The target is a DoxX family protein from Bacteroidota.

Target sequence: MKQNNKVEKCRKIAYWITTGLLSFGMLSGGIAQLLRLQGTADGILNLGYPSYFMSILGTWKIIGVTVLLLPRFRLFKEWAYAGFFFAMTGAVFSHLANSEGIGEITAPALFAVLAVLSWRLRPSNRKIPYINSSVKVSSGKSL

Starting minibinder sequence: EEEEEEEEEIEEILQELKIILILLAIEAIYQYRKGGYYSPFARFYAFAALITAIGIYEIEKEAEA

A model of the two together, with the target as the first chain:
């Protein structure tokens, strides 16, 4: 039956999109922070953070993307997703505390959502609840 | 019931991607107004929105197959 294959294909498409966008955004943002590119540097300094904060975030972003893309290290992948989520929600709160508008919080909020969705759509989570018991319950007449 | 659960899961995925598409579009417009057409940020978010829209189309196509 192609129905089970269909759901897995759809999950993989969404996983690829969310993971690719998250990885590219974090990698490019991390590189920009380490290189002190003017647009990125102005944003961090306008929030009141010292310039060395860009080095900390940039390094973390690069490390996290590397872990995320490697074929192994399942535990460290959990940490990378959590790190991206907390970094991006921290960015949202920083912009709000600095009384900045919706335009400044949309990007970090987007990446926080991407981190959650990429983490949730990973293949291992899809196989366990679908295979377990719901197939037989849905076809059982006695109940 | 199994078929209904699969369609509900696919619809949830589509809804989640549509939310991401909306956020990407909002940010692309914001970056375009802020930095103009040649802003690398505006281009990134526009390209990401295009990729997400293609993904939504492919998932809808698979759901109907």
């Amino acid at each position: 039956m192609k129905q089970n294959n269909k759901v897995e294909k759809c999950r993989k498409i969404a996983y690829w999109i969310t993971t690719g966008l998250l990885s590219f955004g974090m990698l490019s943002g991390g590189i920009a922070q380490l290189l002190r590119l003017q647009g990125t540097a102005d944003g961090i300094l306008n929030l009141g953070y010292p310039s060395y904060f860009m080095s900390i975030l940039g390094t973390w972003k690069i490390i996290g993307v590397t872990v995320l893309l490697l074929p192994r290290f399942r535990l460290f992948k959990e940490w990378a997703y959590a790190g991206f989520f907390f970094a991006m929600t921290g960015a949202v709160f920083s912009h709000l505390a600095n009384s900045e508008g919706i335009g400044e919080i949309t990007a970090p909020a987007l990446f926080a959502v991407l981190a959650v969705l990429s983490w949730r759509l990973r293949p291992s989570n899809r196989k366990i609840p679908y295979i377990n018991s719901s197939v037989k319950v849905s076809s059982g007449k006695s109940l | 019931e199994e078929e209904e659960e699969e369609e509900e899961e696919i619809e949830e995925i589509l809804q989640e991607l549509k939310i991401i598409l909306i956020l990407l579009a909002i940010e692309a417009i914001y970056q375009y107004r802020k930095g103009g057409y040649y802003s690398p940020f505006a281009r990134f978010y526009a390209f990401a929105a295009l990729i997400t829209a293609i993904g939504i189309y492919e998932i809808e196509k698979e759901a109907e197959a």

All structures here are computed, and every statement about binding is a prediction from a modeled interface, not a measurement.

The first candidate swaps two residues in the binder's second helix, F44Y/A48M, and predicted affinity is about unchanged. Y44 stays against target F24 and adds a hydrogen bond to S28, while the longer M48 reaches beyond target L21 to F24 and F111. Binder Y45 loses target L110, however, which may offset these gains. The starting design remains the incumbent.

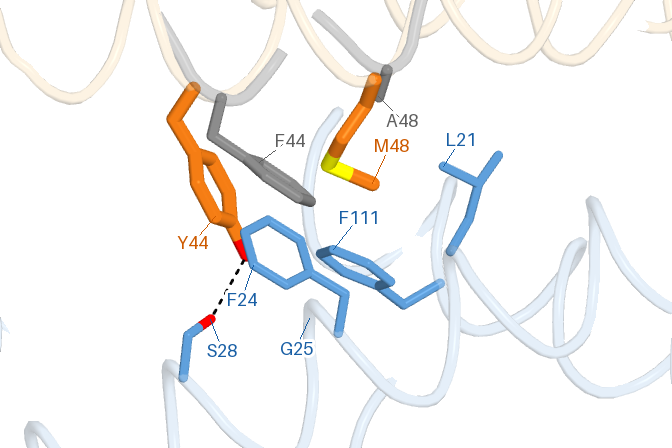
F44Y/A48M is shown near target L21, F24, S28 and F111, with old side chains gray, new ones orange and target residues blue. Throughout, dashed lines are the polar contacts of just the one model drawn; only those that persist from model to model count as bonds in the text.

E1H/E27H is predicted to be tolerated, with no gain, and is set aside. Binder position 1 has no lasting contact in either form. In the first helix, histidine lies against target T106 and A107 just as glutamate does, suggesting that position 27 needs no negative charge.

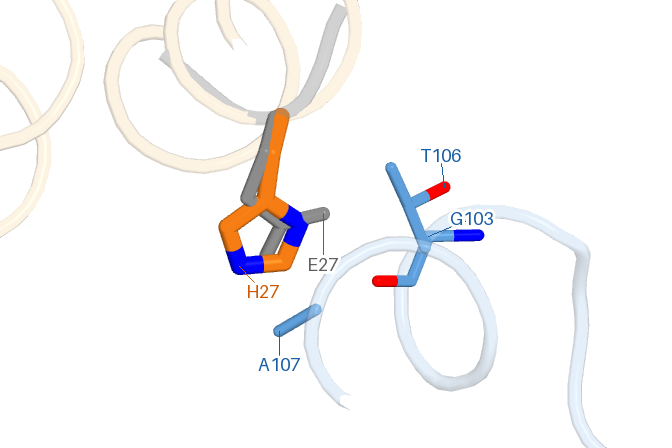
E27H is shown with target G103, T106 and A107.

With E6P/E62I, predicted affinity rises, and this candidate becomes the incumbent. Binder P6 keeps the glutamate's contacts with target Q3 and V7. Near the end of the second helix, I62 gives up a salt bridge to target K9 but packs against K6, K9 and C10. Lysine has a long hydrocarbon stem, so a nonpolar neighbor may suit it well, although the two swaps are not separated here.

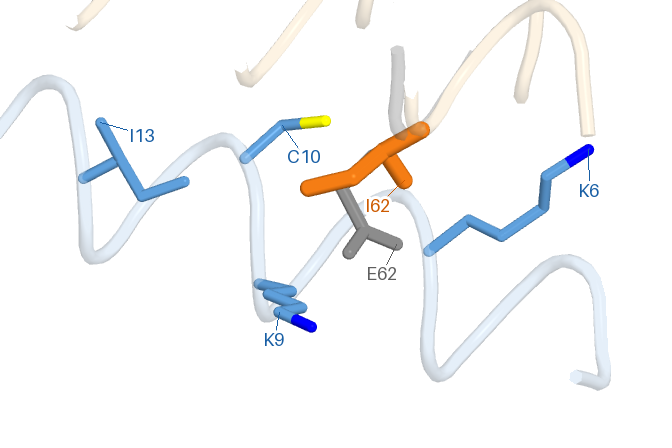
E62I is shown with target K6, K9, C10 and I13.

F44Y/Y45F/A65Q scores level with the incumbent, which stays. Binder Y44 drifts off target F24, and F45 holds L110 but lets go of F111. At the binder's tail, Q65 turns a glancing contact with target K6 into a backbone hydrogen bond. Small losses and gains may cancel.

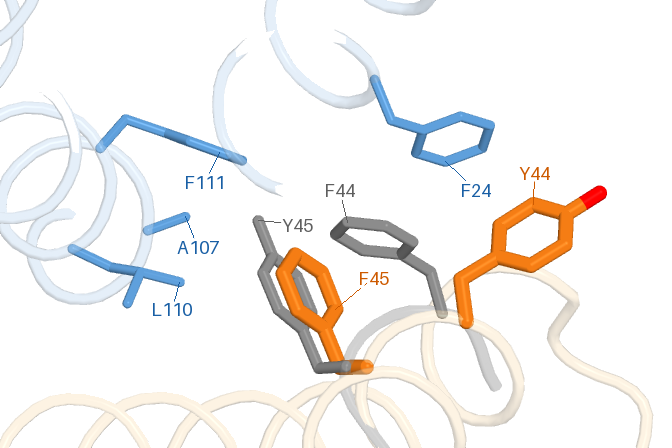
Y45F and F44Y are shown with target F24, L110 and F111.

For I10M/A63K, predicted affinity holds steady, and neither swap is kept. Methionine covers the same target residues as isoleucine, K6, V7 and C10, so either nonpolar shape seems to fit. Binder position 63 only grazes target K6, whether it is alanine or lysine.

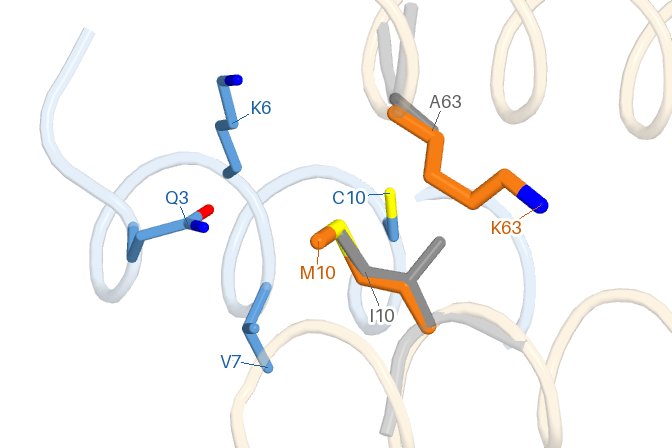
I10M and A63K are shown with target K6, V7 and C10.

E2H/P6E also ties the incumbent in silico and is dropped. Binder position 2 stays clear of the target, and the restored E6 touches target V7 but not Q3. Since proline can be removed at no evident cost, I62 is the likelier source of the earlier gain.

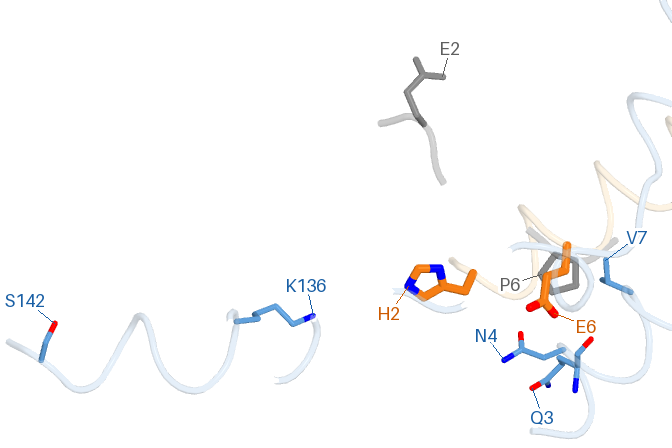
P6E and E2H are shown with target Q3, N4 and V7.

Predicted affinity barely moves with L17I/Y30F/F44I, so the incumbent stands. The new isoleucines keep the old partners, target A14 for position 17 and target F24 for position 44. Without its hydroxyl, F30 loses the hydrogen bond to target E104 and rests on G103 and T106. Binder E27 gains a hydrogen bond to target T106, which may compensate.

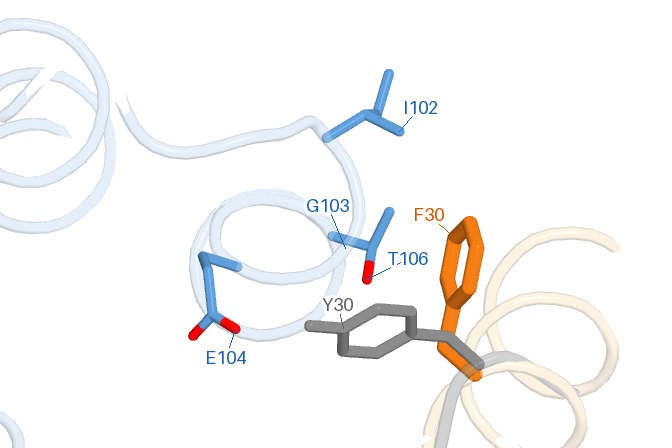
Y30F is shown with target G103, E104 and T106.

E16W/I62W underperforms in silico and is discarded. W16 lies on target V113 and L117 but cannot make the glutamate's salt bridge to R120. W62 retains target K9 while losing K6 and C10, and binder I10 also leaves K6. The missing charge pair, a poor fit of the bulky ring at 62, or both could be responsible.

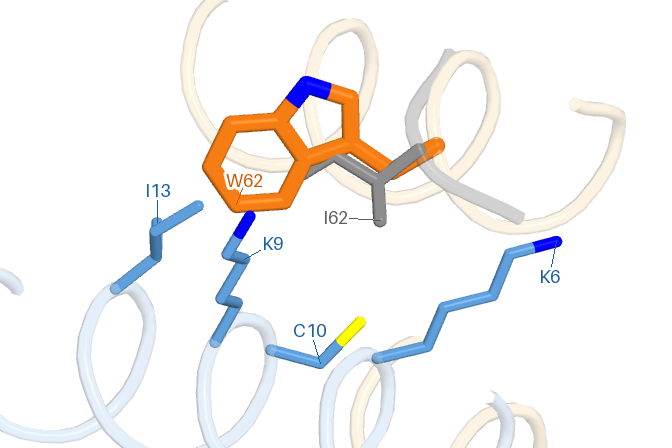
I62W is shown with target K6, K9, C10 and I13.

E2H/E12R/L23M is superior by the score and becomes the incumbent. In the first helix, flexible M23 extends leucine's contact with target L110 to A109, and binder I13 picks up target L121. H2 makes no lasting contact, while R12 brings a positive charge near target R120, normally an unfavorable arrangement. The broader nonpolar packing is a plausible explanation, but no swap is isolated.

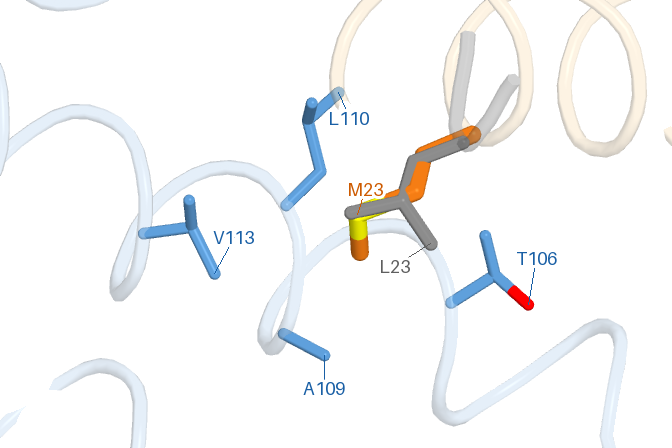
L23M is shown with target A109, L110 and V113.

E3H/E27K leaves predicted affinity much as it is and is not adopted. Binder position 3 remains away from the target. K27 keeps target T106 and A107 and adds a hydrogen bond to the backbone of G103, while binder Y45 and A48 lose target L110 and L21, respectively. Position 27 appears to accept either charge.

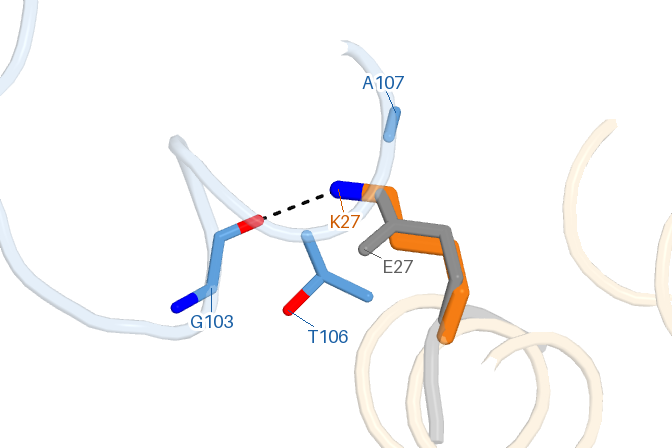
E27K is shown with target G103, T106 and A107.

Predicted affinity is higher with E3H/I22T, the new incumbent. Neither binder position touches the target consistently before or after, so the contacts do not explain the result. Threonine in place of isoleucine makes the first helix more polar and might act indirectly, but its share of the gain is unknown.

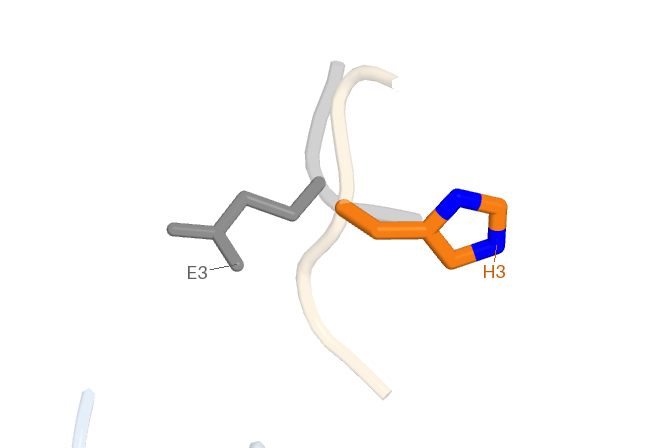
E3H is shown with no target residue close enough to draw.

With E9V/L24W/A48Y, predicted affinity falls, and the candidate is rejected. Binder V9 keeps target V7 but forfeits the salt bridge to R11. W24 spreads from target L110 to F111 and L114, and Y48, already packed on target L21, adds F24, F111 and hydrogen bonds to the backbone of L21 and G25. Meanwhile binder I13, L17 and I20 lose target C10, A14 and L110, respectively. The large rings may pry the first helix away, though the lost salt bridge could matter as much.

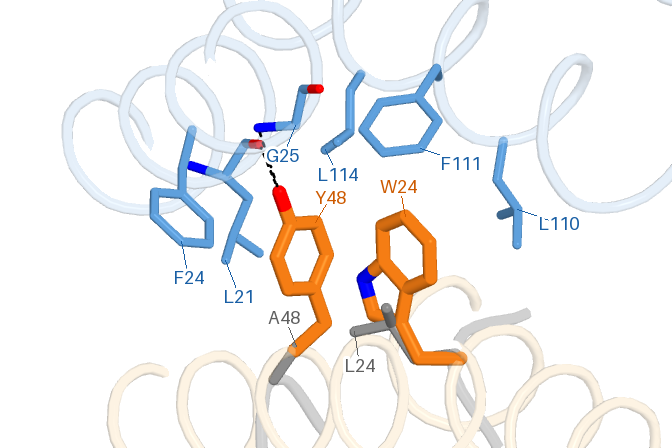
A48Y and L24W are shown with target L21, F24, G25, L110, F111 and L114.

I20V/I54D is predicted to be neutral, and the incumbent is retained. Binder I20 spans target L110, V113, L114 and L117, whereas the shorter valine reaches only L114. The contacts do not reveal why this loss carries no apparent cost. Position 54 lies off the interface with either side chain.

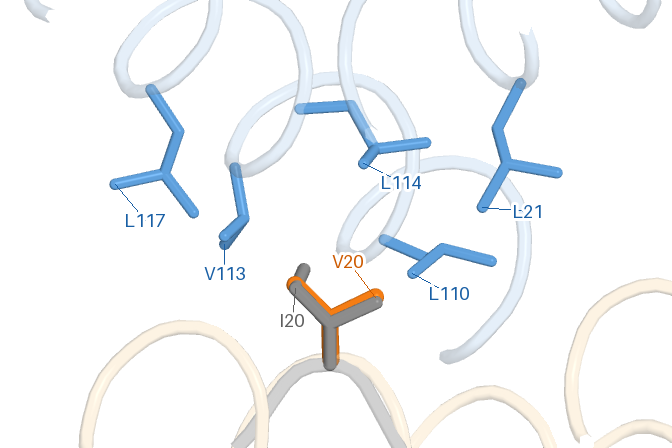
I20V is shown with target L110, V113, L114 and L117.

P6D/I20V/F47E likewise matches the incumbent by the score without replacing it. V20 again touches only target L114, D6 keeps target V7 but loses Q3, and position 47 has no stable partner. Binder E9 gains a salt bridge to target R120, perhaps balancing the thinner packing.

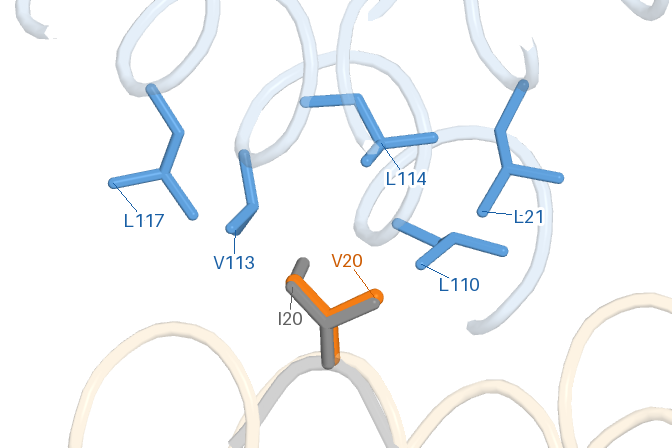
I20V is shown with target L110, V113, L114 and L117.

R12K/Y45L makes little difference to predicted affinity and is not carried forward. K12 packs against target R120, keeping like charges close, and L45 only brushes target L110, on which the tyrosine rests. Binder F41 and F44 gain target A107 and L21, respectively, so neighbors may make up for the missing ring. Binder E9 again pairs with target R120.

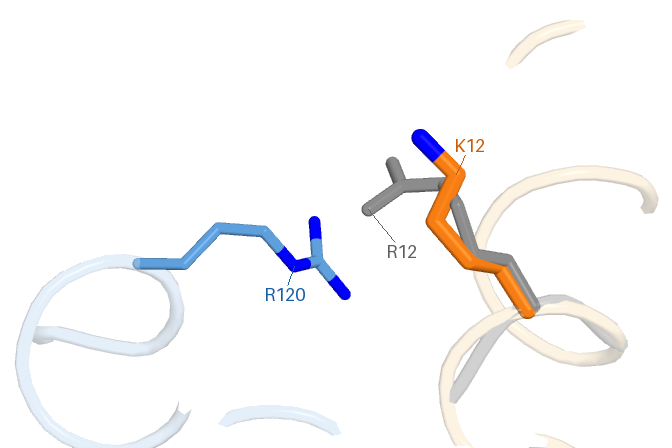
R12K is shown with target R120.

P6E/R12E/Q15F is inferior by the score, leaving the incumbent in place. E6 preserves proline's contacts with target Q3 and V7, and position 15 stays off the target. E12 replaces an apparent repulsion with a salt bridge to target R120, so the contacts do not account for the decline. An attractive charge pair is no guarantee of a better prediction.

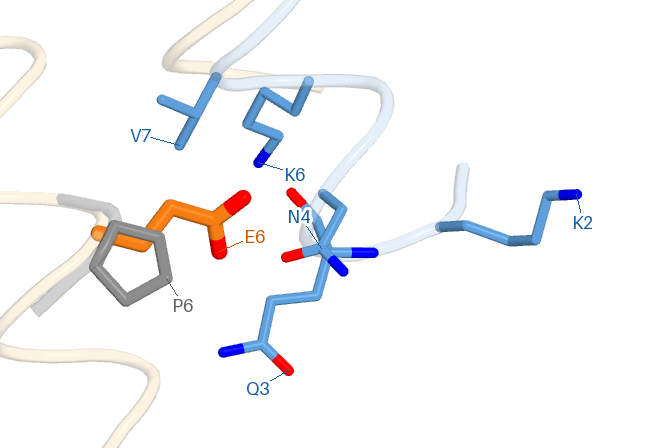
P6E is shown with target Q3, K6 and V7.

L24F/Y30I/I59S is predicted to be tolerated but no better, and is set aside. Binder F24 adds target L21 and L114 to L110, while its neighbors I20 and M23 shed contacts. I30 loses the hydrogen bond to target E104, and the small S59 keeps target C10 but not I13. New hydrogen bonds from binder E27 to target T106 and from binder K34 to the backbone of target G103 may even the balance.

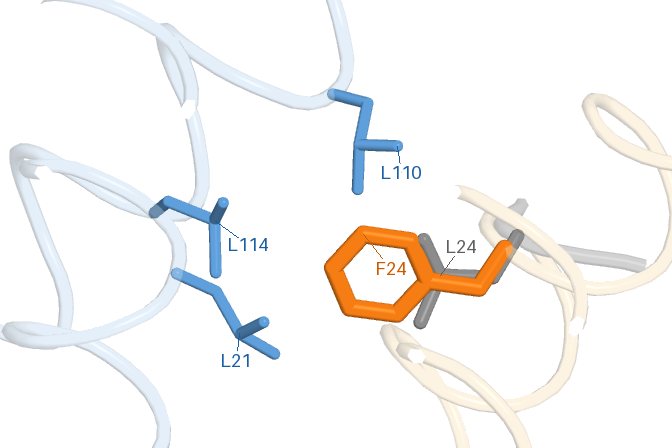
L24F is shown with target L21, L110 and L114.

L24S/S39T/L50R is predicted to be advantageous and takes over as the incumbent. S24 only skims target L110, against which leucine packs, and positions 39 and 50 have no lasting contact before or after. Binder M23 loses target V113, but Y37, in the loop between the helices, now meets target L37 and G39 and forms a hydrogen bond to the backbone of T40. A smaller residue at 24 may let the loop settle closer, although the other swaps could contribute.

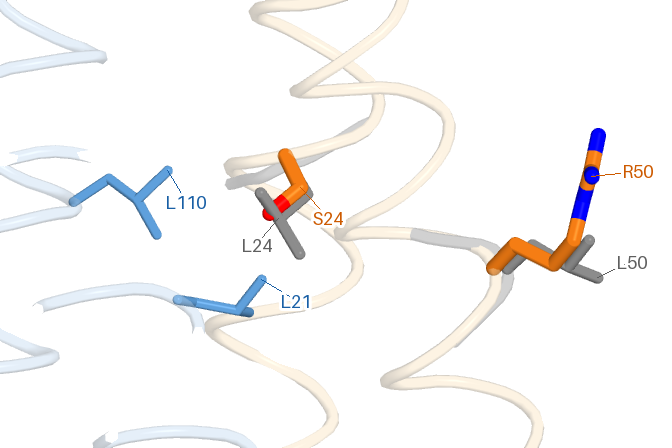
L24S and L50R are shown with target L21 and L110.

This incumbent is the best design overall, carrying E2H/E3H/E6P/E12R/I22T/L23M/L24S/S39T/L50R/E62I. Its predicted affinity is far higher than that of the start, and its interface is modeled with confidence.

Final sequence: EHHEEPEEEIERILQELKIILTMSAIEAIYQYRKGGYYTPFARFYAFAARITAIGIYEIEKIAEA

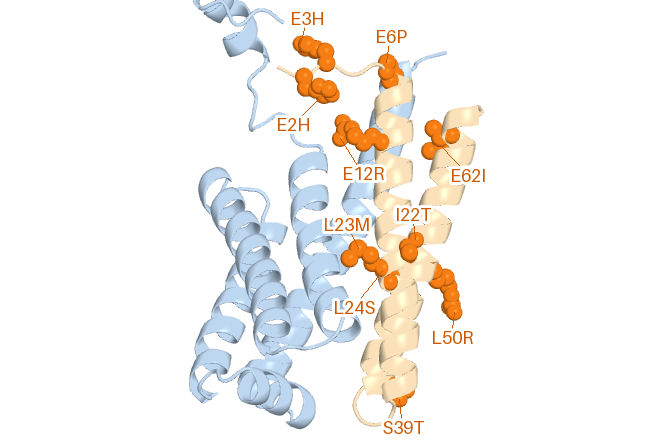
The final complex is shown with the target pale blue, the binder pale orange and side chains that differ from the start as orange spheres.

The predictions favor a binder that lays medium-sized nonpolar side chains along this target's helices. Binder I10, I13, L17, I59 and I62 cover the target stretch from K6 to A14, while I20 and M23 cover the one from A109 to L117. Binder F44, Y45, A48 and I51 meet the patch formed by target L21, F24, L110 and F111. Conservative swaps at 10, 17 and 20 appear tolerated, and position 27 accepts varied polar residues.

Around this core, the favored design pairs binder E9 with target R11, E16 with target R120 and K34 with target E104. It also places a tyrosine at 37 to hydrogen-bond with target T40, and a small residue at 24.

The predictions argue against combining bulky aromatic swaps, at 16 and 62 or at 24 and 48, with loss of the salt bridge from E16 or E9, though the two effects are never separated. They also give no support to making position 12 acidic merely because target R120 is near. Added contacts are best judged together with what the neighboring residues lose.